Scientist: The target is a bacterial Tir chaperone family protein: MVNDYLRRFASASELDVSPLDEDGYAEVSRGSAKVGVNVLEEHGVLLLLSRIMDVPKEEREGFYRRLLELNFLVTSDAAFAIDRDRDAVYLRAHRRLSGLDYEEFEDLLGKVAEVADEWDDRLAELFPRD

The starting minibinder is: SRWSEAELREAERKIIEAAESADEEGFAKLFVEFSSNTDDAERQLRVLREAIAAARKGDPDSPEVRSLVFTAPIFMAYVRAAQ

Colleague: The structures and outcomes we discuss are computed predictions, unverified by measurement.

Scientist: Is the variant with R49L, Y78F and V79I predicted to be the better binder?

Colleague: No, predicted worse. On binder helix 3, Arg49 forms a salt bridge with target Asp23, which leucine cannot replace. Binder Met76 also leaves Asp23, and binder Arg80 loses target Asp21. The two helix 4 substitutions preserve their contacts, so the lost charge pairing is the likelier cause.

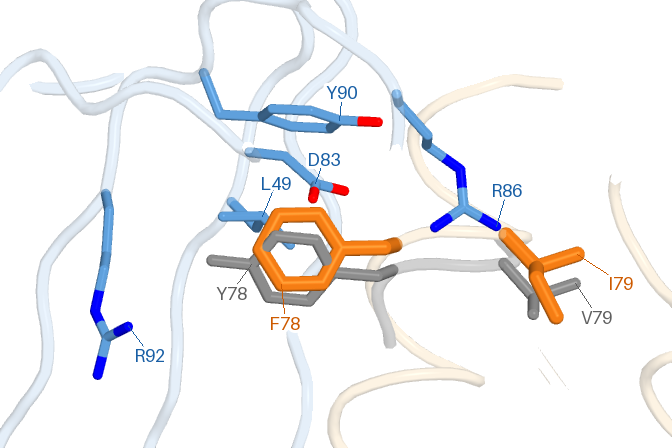
Y78F and V79I near target Leu49, Arg86 and Tyr90, with old side chains gray, new ones orange and target residues blue. These views use one predicted model apiece and draw its polar contacts as dashes; the text counts only contacts that most of the models share.

Scientist: Say whether F70Y, A77L and Q83N raise binding.

Colleague: They don't; predicted binding falls sharply, and no reliable pose emerges. On binder helix 4, Phe70 ordinarily meets target His43 and Ala77 rests against target Asn38, while the terminal Gln83 only grazes target Lys34. Leucine may be too bulky for alanine's place, though no substitution is isolated.

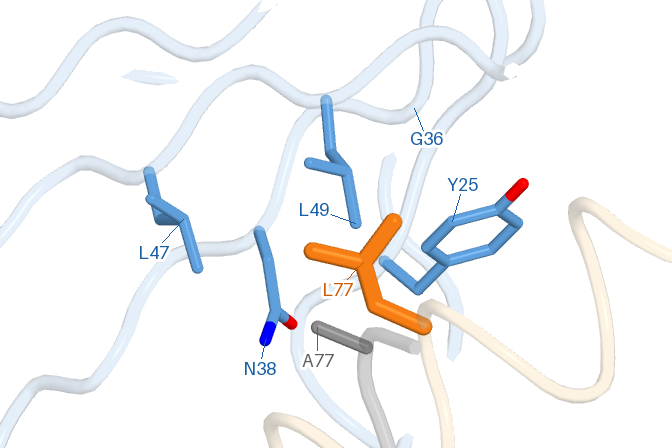
A77L near target Asn38, Leu47 and Leu49.

Scientist: I'm thinking about P73V, Y78W and A82W. Worth it?

Colleague: Not for binding; little change is expected. Along binder helix 4, Val73 packs against target Leu40, which proline only brushed. Trp78 trades packing on target Leu49 and Tyr90 for hydrogen bonds to target Asp83 and Tyr90, and Trp82 reaches target Arg51. These new contacts bring no net gain, so we keep the starting design.

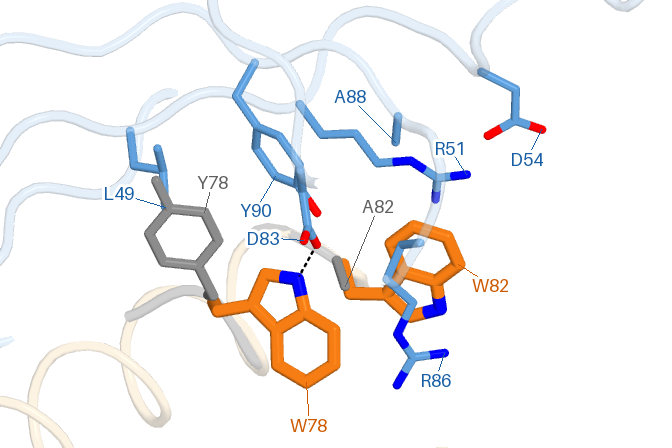
Y78W and A82W near target Arg51, Asp83, Arg86 and Tyr90.

Scientist: Identify the impact of A6E, R56K and Y78N on binding strength.

Colleague: Predicted strength increases, and this becomes the working design. Binder position 6, on helix 1, has no lasting target contact, and Lys56 on helix 3 keeps arginine's salt bridge to target Glu42. Asn78 gives up tyrosine's packing on target Leu49 and Tyr90. The contacts don't explain the gain, but suggest that ring is dispensable.

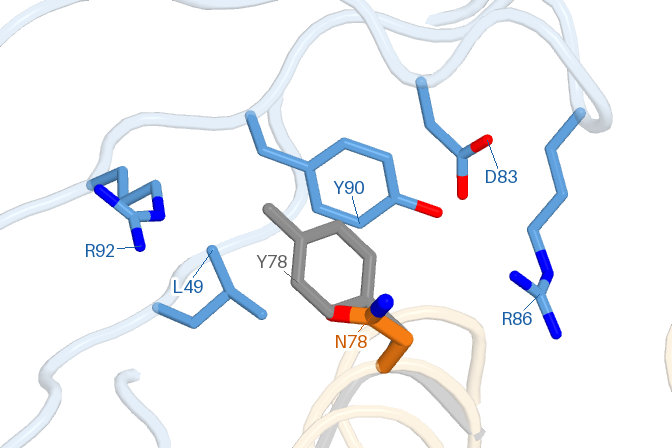
Y78N near target Leu49, Arg86 and Tyr90.

Scientist: Do S1N, K57R and P73K weaken or strengthen the grip?

Colleague: They strengthen it greatly in the prediction, and all three join the working design. Binder positions 1 and 57 make no sustained target contact. Lys73, however, lays its hydrocarbon stem against target Leu40 and pairs its charge with target Glu42. Nearby, binder Arg66 gains hydrogen bonds to target Glu42 and His43, although binder Phe70 loses its own to His43. Lysine's combination of packing and charge plausibly drives the gain, but it is not tested alone.

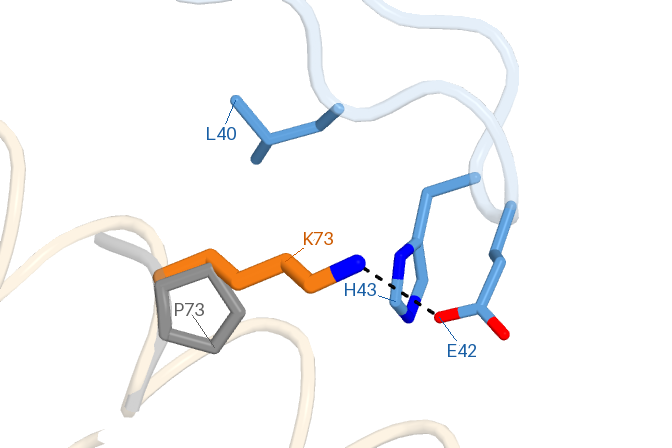
P73K near target Leu40, Glu42 and His43.

Scientist: True or false: compared with the working design, V32D, R49Q and A82E change binding very little.

Colleague: False; predicted binding deteriorates. Asp32, on binder helix 2, puts a negative charge beside target Asp85. Gln49 reduces the salt bridge with target Asp23 to a hydrogen bond, and binder Met76 and Arg80 again lose their respective contacts with target Asp23 and Asp21. These costs apparently outweigh a new salt bridge from binder Glu82 to target Arg51.

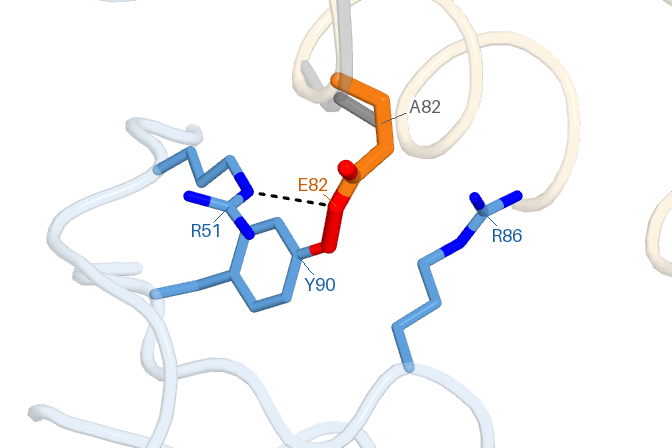
A82E near target Arg51, Arg86 and Tyr90.

Scientist: Is the variant with A77R, N78G and R80Y predicted to bind better?

Colleague: No, far worse, with no dependable pose. In the working design, binder Arg80 bridges target Asp21 and Asp23, packs against target Tyr25 and makes a backbone hydrogen bond with target Lys34. Tyrosine removes its charge, arginine may crowd target Asn38, and glycine could loosen helix 4. Any of these might contribute.

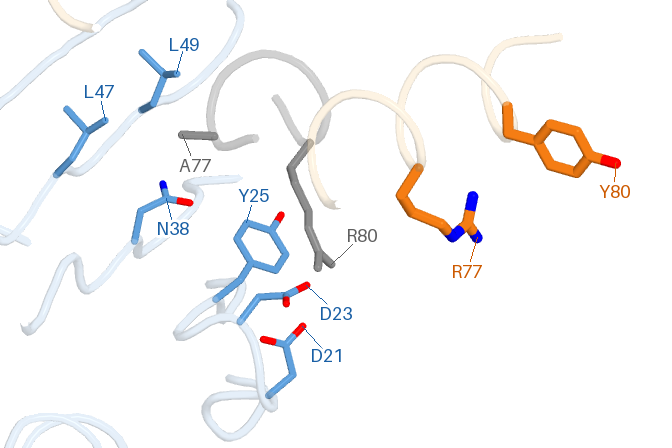
A77R and R80Y laid onto the working design's pose, near target Asp21, Asp23, Tyr25 and Asn38.

Scientist: Say whether V32I, F70Y and A81E raise binding.

Colleague: They don't; they lower it in the prediction. Binder Ile32 gains packing on target Asp85, and Tyr70 keeps phenylalanine's contacts with target Leu40 and His43. Glu81, on helix 4, adds hydrogen bonds to target Tyr25 and Gly36, but sits against target Leu49 and Tyr90. Shielding a charge from water there may cost more than those bonds repay.

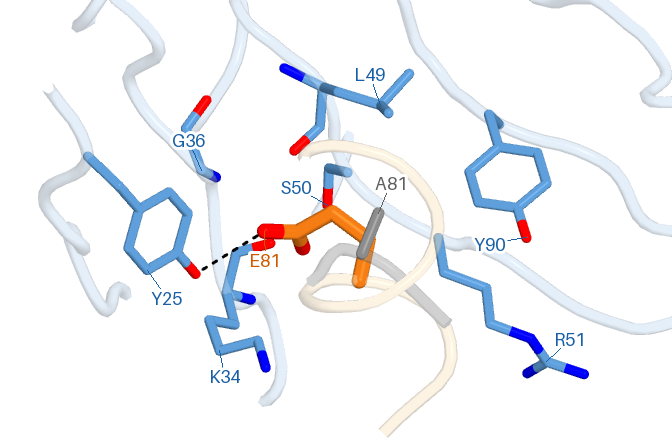
A81E near target Tyr25, Gly36, Leu49 and Tyr90.

Scientist: What about I74V, V79D and R80I? Worth it?

Colleague: Probably not; binding is predicted to fall steeply. Binder Val74 loses a faint contact with target Leu47, while Asp79 gains a salt bridge to target Arg86. Ile80 still packs against target Tyr25, but loses both aspartate bridges and the bond to target Lys34. Packing alone seems a poor substitute for arginine's polar network.

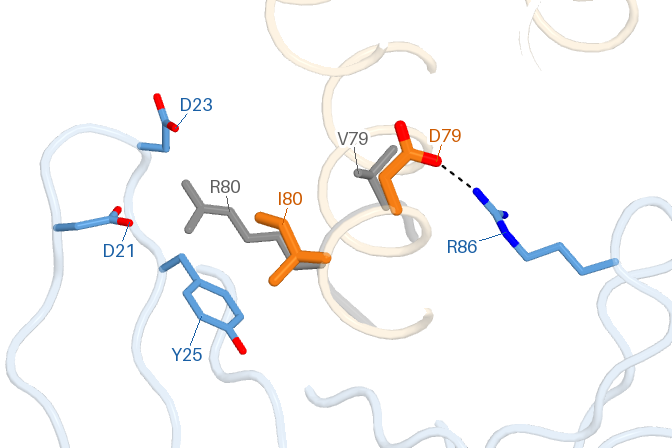
R80I and V79D near target Asp21, Asp23, Tyr25 and Arg86.

Scientist: How do F70T, R80Y and Q83F affect binding strength?

Colleague: Predicted strength decreases. Binder Thr70 keeps target His43 but lets go of target Leu40, as does binder Lys73. Tyr80 retains target Tyr25 and Lys34 and hydrogen-bonds to target Asp23, yet forms no salt bridges. Phe83 only skims the surface. Since a pose survives here, R80Y alone probably doesn't explain its earlier disappearance.

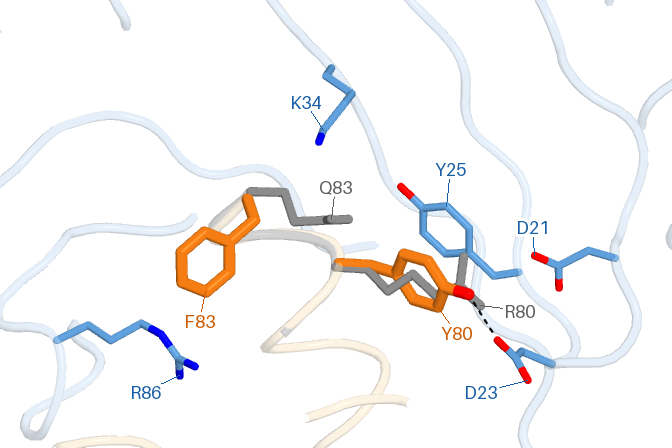
R80Y and Q83F near target Asp21, Asp23, Tyr25, Lys34 and Arg86.

Scientist: Do R66A, F70Q and A77L weaken or strengthen the grip?

Colleague: They weaken the modelled grip severely, leaving no trustworthy pose. Binder Ala66 lacks arginine's reach toward target Glu42 and His43, and Gln70 puts a polar group where a ring covered target Leu40. Binder position 77 is also enlarged again, so the blame cannot be apportioned.

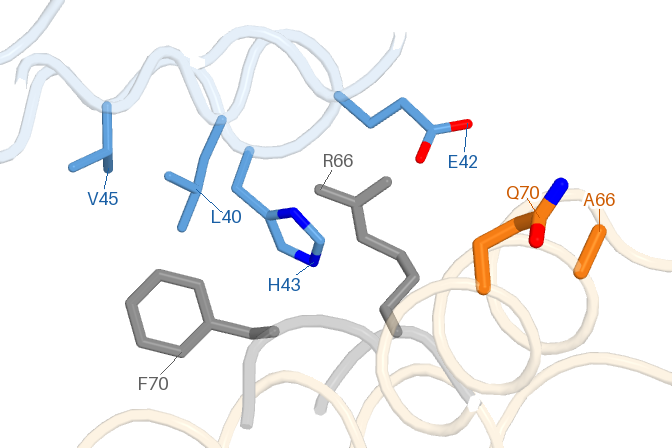
F70Q and R66A laid onto the working design's pose, near target Leu40, Glu42 and His43.

Scientist: True or false: R49H, V69S and A81M change binding very little.

Colleague: False; predicted binding deteriorates greatly. Binder His49 offers target Asp23 only a hydrogen bond, and Ser69 gives up valine's packing on target His43. Met81 extends to target Tyr25, Lys34 and Gly36, but binder Met76 and Ala77 lose their contacts. The larger side chain may be propping helix 4 away from the target.

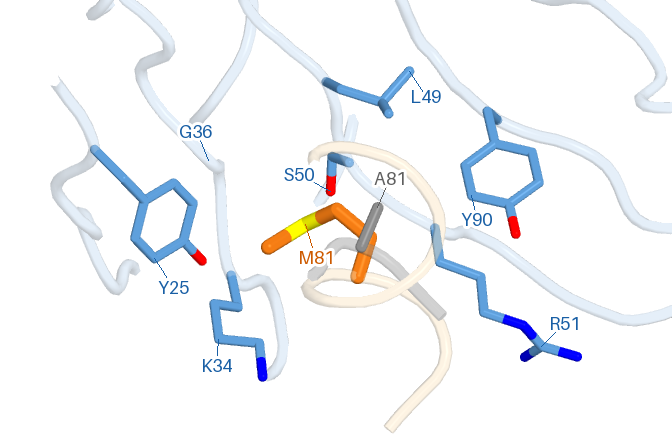
A81M near target Tyr25, Lys34, Gly36, Leu49 and Tyr90.

Scientist: Is the variant with R49Y, R80K and Q83R predicted to be the better binder?

Colleague: No, far worse. Binder Tyr49 scarcely reaches target Asp23, and Arg83 makes only glancing contacts. Lys80 keeps target Asp23 and Tyr25 but loses target Asp21 and Lys34. Arginine's broad, branched tip probably engages the two aspartates better than lysine's single amine, although the change at binder position 49 confounds the comparison.

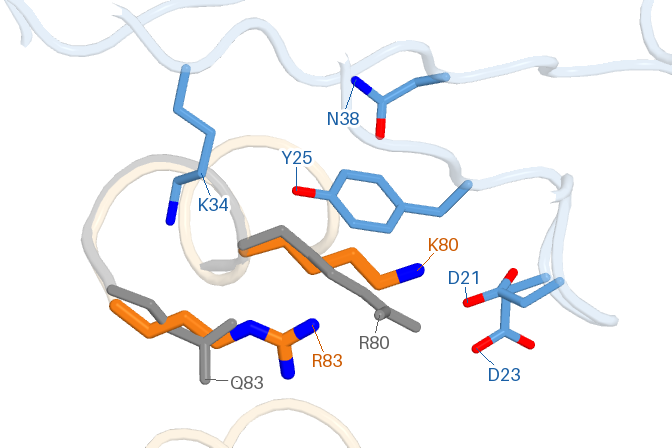
R80K and Q83R near target Asp21, Asp23, Tyr25 and Lys34.

Scientist: Say whether K56S, F70K and A82G raise binding.

Colleague: They don't; predicted binding drops. Each removes something from the binder's hold: Ser56 loses the salt bridge to target Glu42, Lys70 keeps target His43 but loses Leu40, and Gly82 gives up packing on target Arg86. The cost may well be shared.

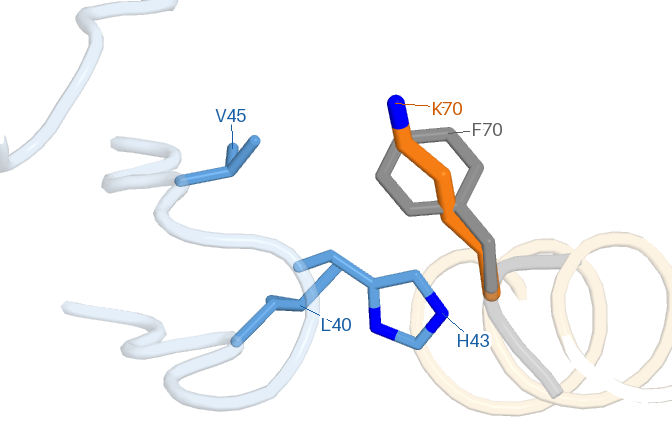
F70K near target Leu40, His43 and Val45.

Scientist: I'm considering F70L, K73L and A77R. Worth it?

Colleague: Probably not; a large loss is predicted, and no convincing pose remains. Binder Leu70 and Leu73 could still offer hydrophobic packing, but Leu73 cannot pair with target Glu42. Every variant enlarging binder Ala77 has lacked a reliable pose, which suggests little room beside target Asn38, though other substitutions always accompany it.

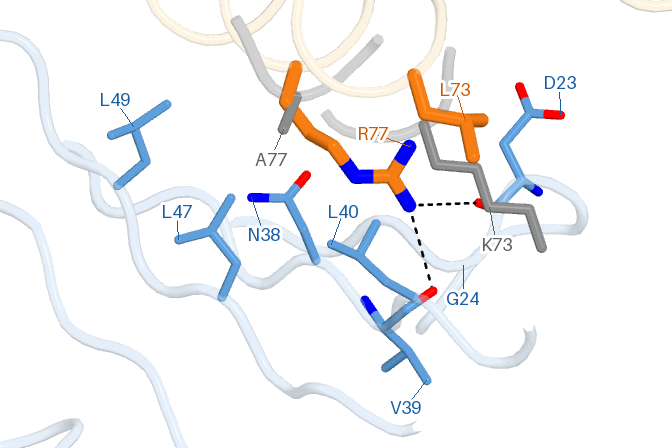
A77R and K73L near target Asn38, Leu40, Leu47 and Leu49.

Scientist: Identify the impact of K73R, A81I and Q83K on binding strength.

Colleague: Predicted strength decreases. Binder Arg73 still packs against target Leu40, but abandons target Glu42 for the backbone of target Asp23 and Val39. Ile81 adds packing on target Lys34 and Val35, while binder Arg80 loses its bond to Lys34 and Lys83 makes no lasting contact. Both the redirected charge and the extra bulk could matter.

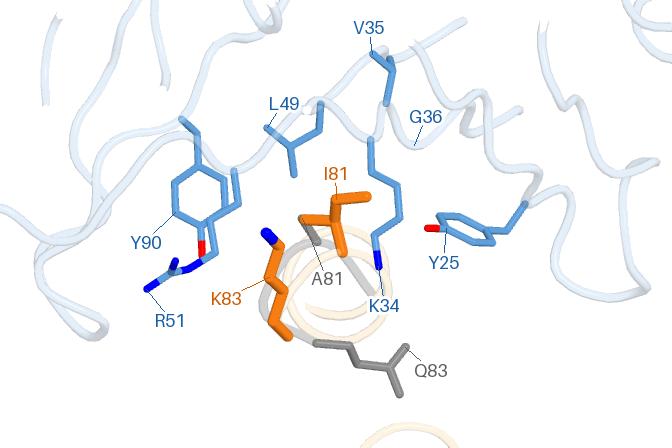
A81I and Q83K near target Lys34, Val35, Leu49 and Tyr90.

Scientist: Which design comes out best overall?

Colleague: The working design carrying S1N, A6E, R56K, K57R, P73K and Y78N. It is predicted to bind far better than the start, with a confidently modelled interface: NRWSEEELREAERKIIEAAESADEEGFAKLFVEFSSNTDDAERQLRVLREAIAAAKRGDPDSPEVRSLVFTAKIFMANVRAAQ

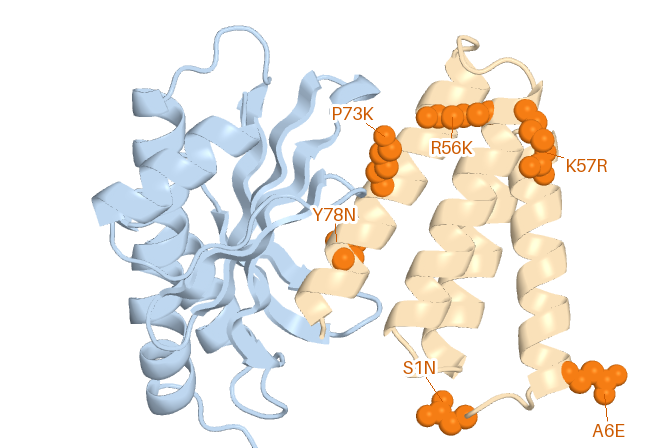
The final complex, with the target pale blue, the binder pale orange and side chains that differ from the start as orange spheres.

Scientist: What does this target want from a binder?

Colleague: The predictions favor positive charges facing two acidic sites, with close packing along binder helix 4 between them. At one site, binder Arg49 pairs with target Asp23, and Arg80 spans target Asp21 and Asp23, with binder Met76 packing alongside. At the other, binder Lys56 and Lys73 pair with target Glu42, supported by hydrogen bonds from binder Arg66. Binder Val69 and Phe70 supply hydrophobic cover, valine for target His43 and phenylalanine for both His43 and Leu40.

They also favor small alanines at binder positions 77, against target Asn38, and 81, against target Leu49 and Tyr90. Position 82 accepts more bulk, and position 78 needs no aromatic ring. Because substitutions come in groups, these preferences are inferences. They argue against replacing Arg49 or Arg80, enlarging Ala77 or Ala81, placing an acid beside target Asp85, or assuming that extra contacts mean a better binder.